The target is a LysR family transcriptional regulator from Pseudomonadota.

Target sequence: MLDLRRLRYFVALADELHFGRAAQRLHVAQPPLTRQIGLLEAELEFPLFQRTSRTVQLTTAGRRFLPFARAIVDDCVRAEDYARKLARGTAGS

Starting nanobody, numbered sequentially along the chain: QVQLQESGGGLVQPGGSLRLSCAASGSMARASKMGWYRQPPGKQREWVATIWSGGYIQYADSVKGRFAISRDNAKNTVYLQMNDLKPEDTAVYYCNAMKRNLESWGQGTQVTVSS

All structures and binding effects described here were computed, and none was measured.

L102D, in CDR3 of the starting nanobody, left predicted binding unchanged. Leucine had only grazed the target's L39, and aspartate did the same. So marginal a contact apparently made little distinction between a hydrophobic side chain and an acid. The starting sequence remained the template.

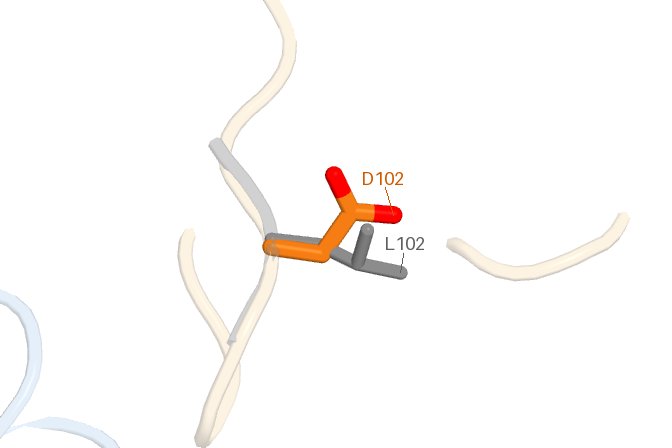
L102D in close-up, with the old side chain gray and the new one orange; target residues, blue in these views, are too distant to be drawn here. Here and below, any dashes link polar atoms that lie close in one sampled model; the text follows the consensus of the predictions, so the two can differ.

R100Y, also in CDR3, came out behind in the prediction. Arginine had lain against the target's E43, formed a salt bridge with it and hydrogen-bonded to the backbone of target M1. Tyrosine kept the packing and a main-chain hydrogen bond to target R6, but lost the other polar contacts. A long, positive side chain may suit this acidic spot better than a neutral ring. The template kept R100.

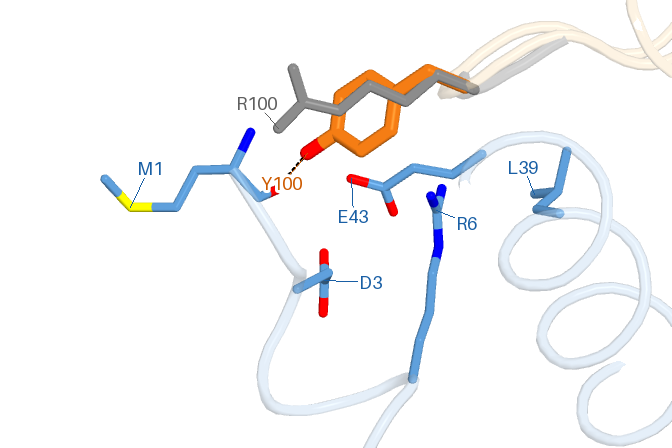
R100Y with target residues M1, D3, R6, L39 and E43.

With M34W in CDR1, the design finished level with the template in the prediction. Neither methionine nor tryptophan made lasting contact with the target. A hydrogen bond from the nanobody's framework residue D61 to target S53 disappeared at no evident cost. The substitution was not carried forward.

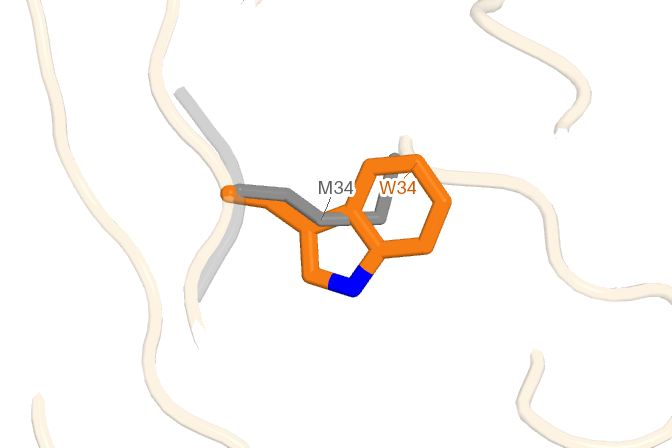
M34W, with no target residue near enough to be shown.

The modelled interface deteriorated sharply with K33D/E103M. In the template, K33 of CDR1 rested on target A42 and paired with target E41, while E103 of CDR3 paired with target R35. The variant could not be placed on the target with confidence, so its contacts are unknown. Putting an acid near E41 and removing the charge opposite R35 could each have done harm, and both substitutions were discarded.

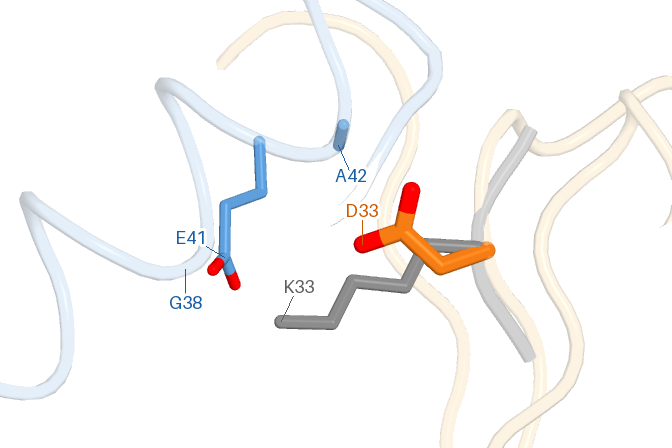
K33D, laid onto the template's pose, with target residues G38, E41 and A42.

G54K in CDR2 improved predicted binding. Glycine had made no consistent contact, whereas lysine lay along E45, in a loop of the target, and formed a salt bridge with it. The gain plausibly came from giving this acidic residue a partner with both reach and opposite charge. The nanobody's R100 lost its hydrogen bond to the backbone of target M1, but this design became the template.

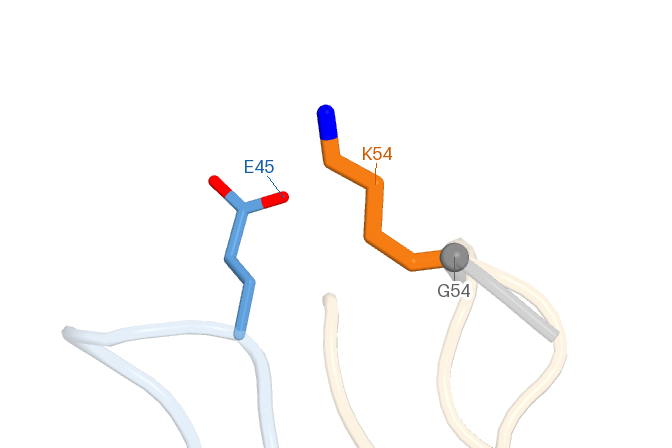
G54K with target residue E45.

Predicted binding was unchanged by Y59E in CDR2. Tyrosine had brushed the target's R51, and glutamate made no persistent contact, so the new acid found no steady partner in that arginine. The bond from nanobody R100 to target M1 returned without noticeable benefit. Y59 stayed.

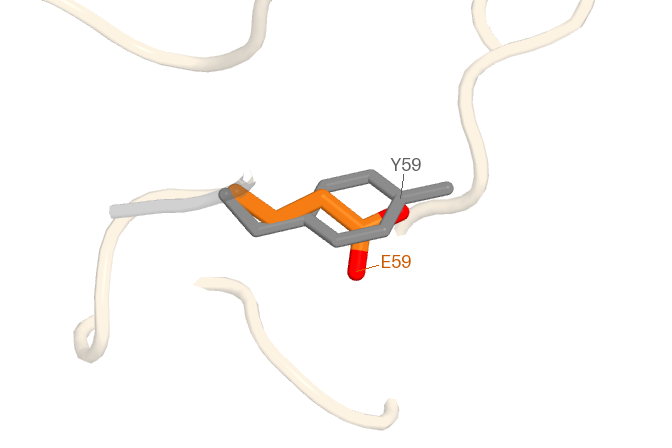
Y59E, with no target residue within drawing distance.

S32G in CDR1 came out ahead in the prediction. Serine had hydrogen-bonded to the backbone of target A42, while glycine only skimmed A42 and E45, so the local contacts do not explain the gain. Elsewhere, the nanobody's S53 gained a hydrogen bond to target E45, and its R100 bonded to and rested against target M1. Nanobody K54 lost its salt bridge but still lay on E45. Removing the serine may have let the loops settle differently. The template now carried G32 and K54.

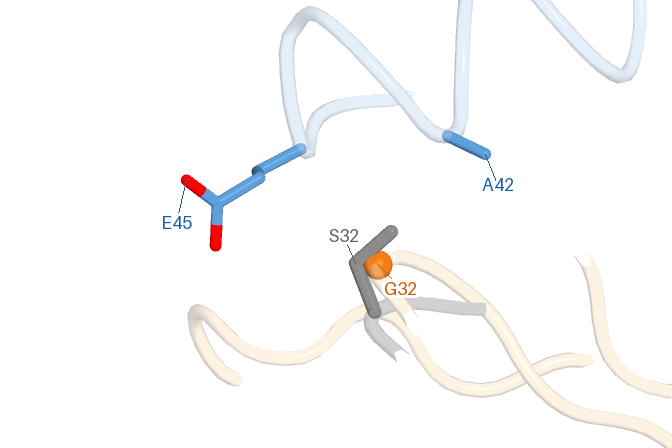
S32G with target residues A42 and E45.

W52I in CDR2 reduced predicted binding. Tryptophan had spread across the target's E41, E45, F46 and P47 and donated a hydrogen bond to the backbone of E41. Isoleucine still touched the three loop residues but lost E41, on the neighboring helix, altogether. A broad aromatic ring probably spans helix and loop better than a short, branched side chain. W52 was retained.

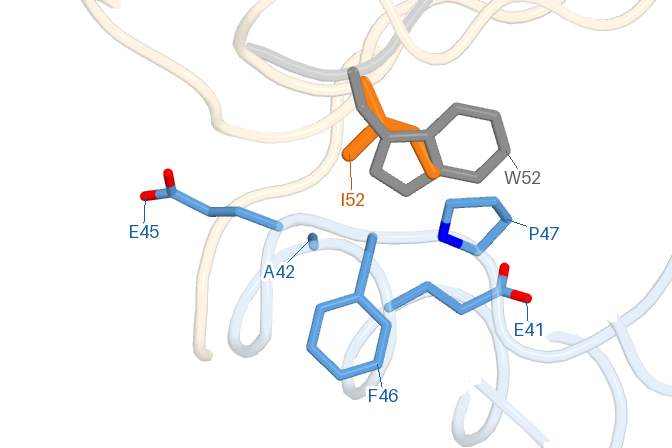
W52I with target residues E41, A42, E45, F46 and P47.

K54N/R100S fell far behind the template in the prediction. In CDR2, asparagine replaced lysine's packing on target E45 with a hydrogen bond to that residue's backbone. In CDR3, serine preserved the main-chain bond to target R6 but gave up arginine's contacts with target M1 and E43, including the salt bridge. Both substitutions took a long, positive side chain away from a glutamate, and their shares of the loss could not be separated. Neither was kept.

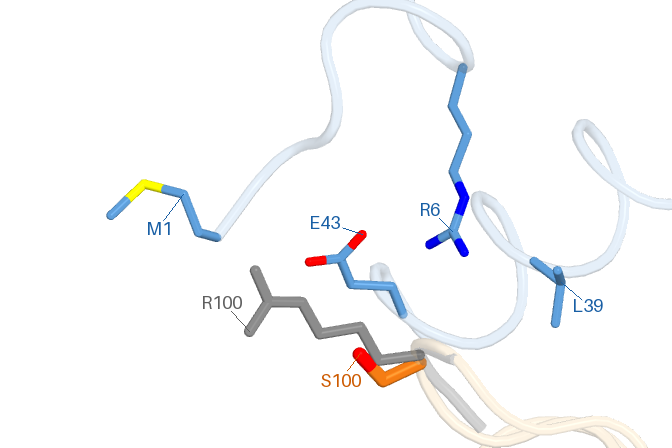
R100S with target residues M1, R6, L39 and E43.

Y56F/Q58R, both in CDR2, caused a large drop in predicted binding. Phenylalanine sat on the target's F46 and P47 just as tyrosine had. At position 58, glutamine's hydrogen bond to the backbone of F49, in a target strand, was lost, and arginine made only glancing contact with target P47, Q50 and T59. An amide is well suited to pairing with exposed backbone, which makes Q58R the likelier cause, although it was not tested alone. The template stayed as it was.

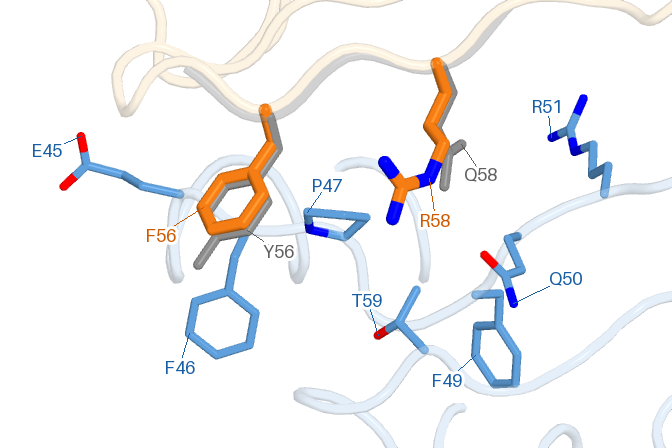
Y56F/Q58R with target residues E45, F46, P47, F49, Q50, R51 and T59.

K99Y in CDR3 made no appreciable difference to predicted binding. Lysine had been at the fringe of target L39 and A42, and tyrosine found no stable contact. The adjacent nanobody residue R100 lost its contacts with target M1 and its packing on target E43, which suggests that these were dispensable. K99 remained.

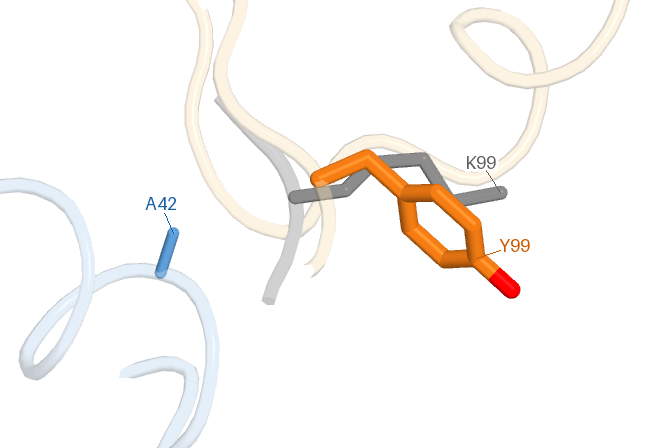
K99Y with target residue A42.

With T50R/E103Y, the modelled interface deteriorated severely. Position 50, in CDR2, had no regular contact with the target as either threonine or arginine. Tyrosine at 103 lay against target R35 and L39 but could not replace glutamate's salt bridge to R35. Losing that charge pair is a plausible cause, though a bulky arginine at 50 could also have disturbed the nanobody itself. The pair was dropped.

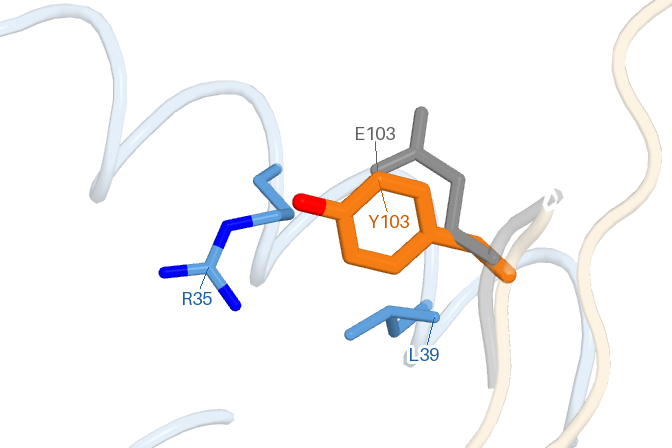
E103Y with target residues R35 and L39.

K54H/E103W also came out far behind in the prediction. It removed the lysine that lay on target E45 and the glutamate that paired with target R35, and no reliable binding arrangement emerged. This was again consistent with a need for an acid at 103, but the histidine may have contributed. K54 and E103 stayed in the template.

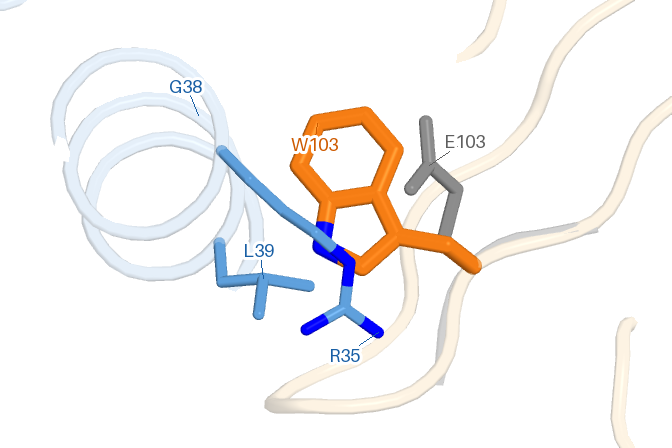
E103W, laid onto the template's pose, with target residues R35, G38 and L39.

After L102F in CDR3, predicted binding was essentially unchanged. The larger ring came no closer to a real contact with target L39 than leucine had. Nanobody R100 again let go of target M1 and stopped packing on target E43 without a clear penalty. The substitution was not adopted.

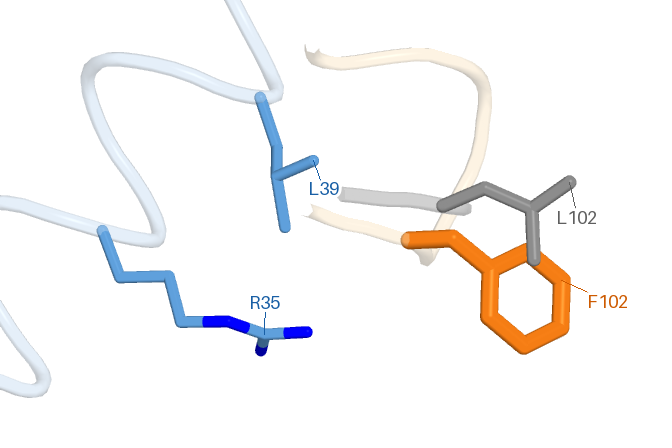
L102F with target residues R35 and L39.

Predicted binding was reduced by G32V/E103D. Valine in CDR1 made fuller contact with target A42 and E45 than glycine had, and aspartate in CDR3 kept the salt bridge to target R35 while packing against R35 and L39. Nanobody K54 regained its salt bridge to E45, but nanobody S53 lost its bond to that residue and R100 left target M1. These contacts offer no clear explanation. Either the branched valine or the shorter acid may have fitted less comfortably, and neither was carried forward.

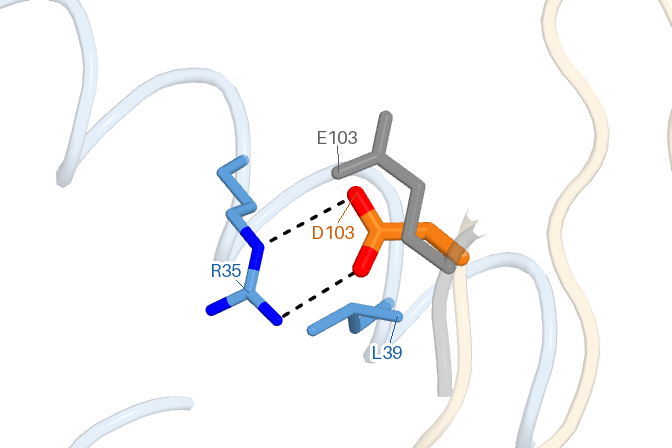
E103D with target residues R35 and L39.

The modelled interface deteriorated with N101G in CDR3. Asparagine had hydrogen-bonded to R6, on a target helix, while glycine only brushed R6 and L39. The main-chain bond from nanobody R100 to R6 also vanished. Since the effect reached the neighboring residue, glycine may have loosened the loop as well as removing a side chain. N101 was kept.

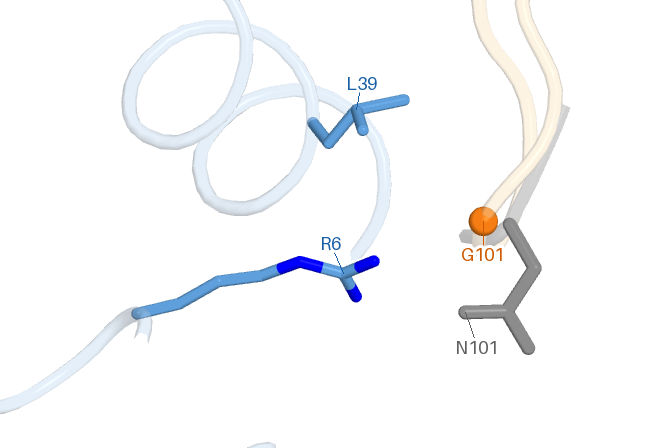
N101G with target residues R6 and L39.

G32P/W52F came out ahead of the template in the prediction. Proline in CDR1 settled against target A42 and E45, which glycine had only skimmed. Phenylalanine in CDR2 lost tryptophan's backbone hydrogen bond but, unlike isoleucine, still covered target E41 along with E45, F46 and P47. On the nanobody, K54 recovered its salt bridge to E45 and Q58 gained packing on P47, while S53 lost its bond to E45 and R100 its contacts with target M1. Proline may have stiffened CDR1 while the ring preserved the broad contact, but neither substitution can be credited alone. Both entered the template.

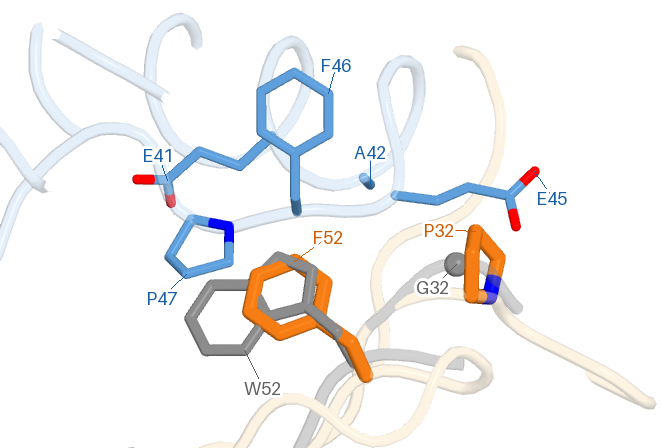
G32P/W52F with target residues E41, A42, E45, F46 and P47.

N101D in CDR3 left the design level with the template in the prediction. Asparagine had hydrogen-bonded to target R6 and, through its main chain, to target R35. Aspartate lost those bonds and only lightly touched R6, R35 and L39. Its charge near the arginines may have compensated, or a side chain of this size may support the loop in a way glycine could not. The template kept N101.

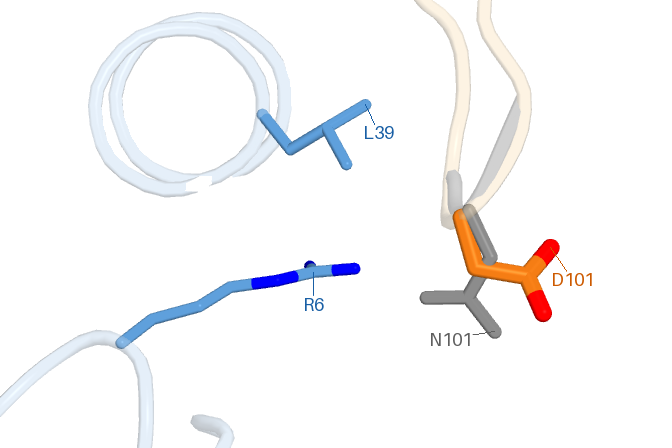
N101D with target residues R6 and L39.

L102D, now made on the template carrying P32, F52 and K54, again left predicted binding unchanged. Aspartate, like leucine, stayed at the margin of target L39. Nanobody R100 regained its packing and salt bridge with target E43 to no clear advantage, so that pairing alone probably does not account for the earlier losses with substitutions at position 100. L102 was retained.

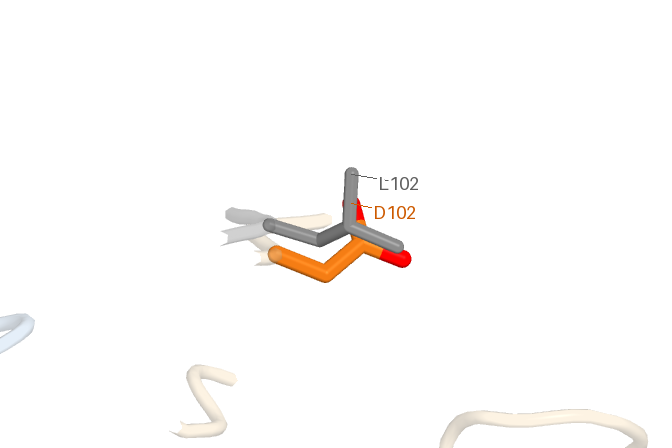
L102D, with no target residue close enough to appear.

The best design overall was the starting nanobody with S32P/W52F/G54K. It came out far ahead of the start in the prediction, and its interface was modelled with confidence.

Final sequence: QVQLQESGGGLVQPGGSLRLSCAASGSMARAPKMGWYRQPPGKQREWVATIFSKGYIQYADSVKGRFAISRDNAKNTVYLQMNDLKPEDTAVYYCNAMKRNLESWGQGTQVTVSS

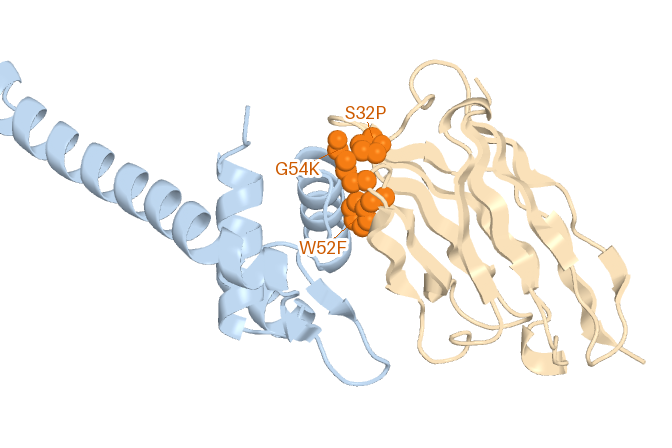
The whole final complex, with the target pale blue, the nanobody pale orange and the side chains that differ from the start shown as orange spheres.

For this target, the predictions favored a binder that covers the helix from R35 to A42 and the loop and strand just beyond it. On the nanobody, that meant an aromatic ring at 52 spanning target E41 to P47, and a lysine at 54 against target E45. Position 32, beside target A42 and E45, did well as glycine, or as proline together with F52. Nanobody Y56 on target F46 and P47, and M98 on target R35, G38 and L39, supplied further packing, although M98 was never varied.

The predictions also favored keeping the nanobody's K33 opposite target E41, its E103 opposite target R35 and its Q58 against the backbone of target F49, with the caveat that each was changed only alongside another substitution. Near target R6, position 101 accepted asparagine or aspartate, and arginine was the preferred residue at 100 even though its contacts came and went.

The changes to avoid, by these predictions, were isoleucine at 52, tyrosine at 100, glycine at 101 and, on evidence from paired substitutions only, arginine at 58 or loss of charge complementarity at 33, 54 and 103. The substitutions tried at nanobody positions 34, 59, 99 and 102, which had little or no contact with the target, brought neither a predicted gain nor a loss.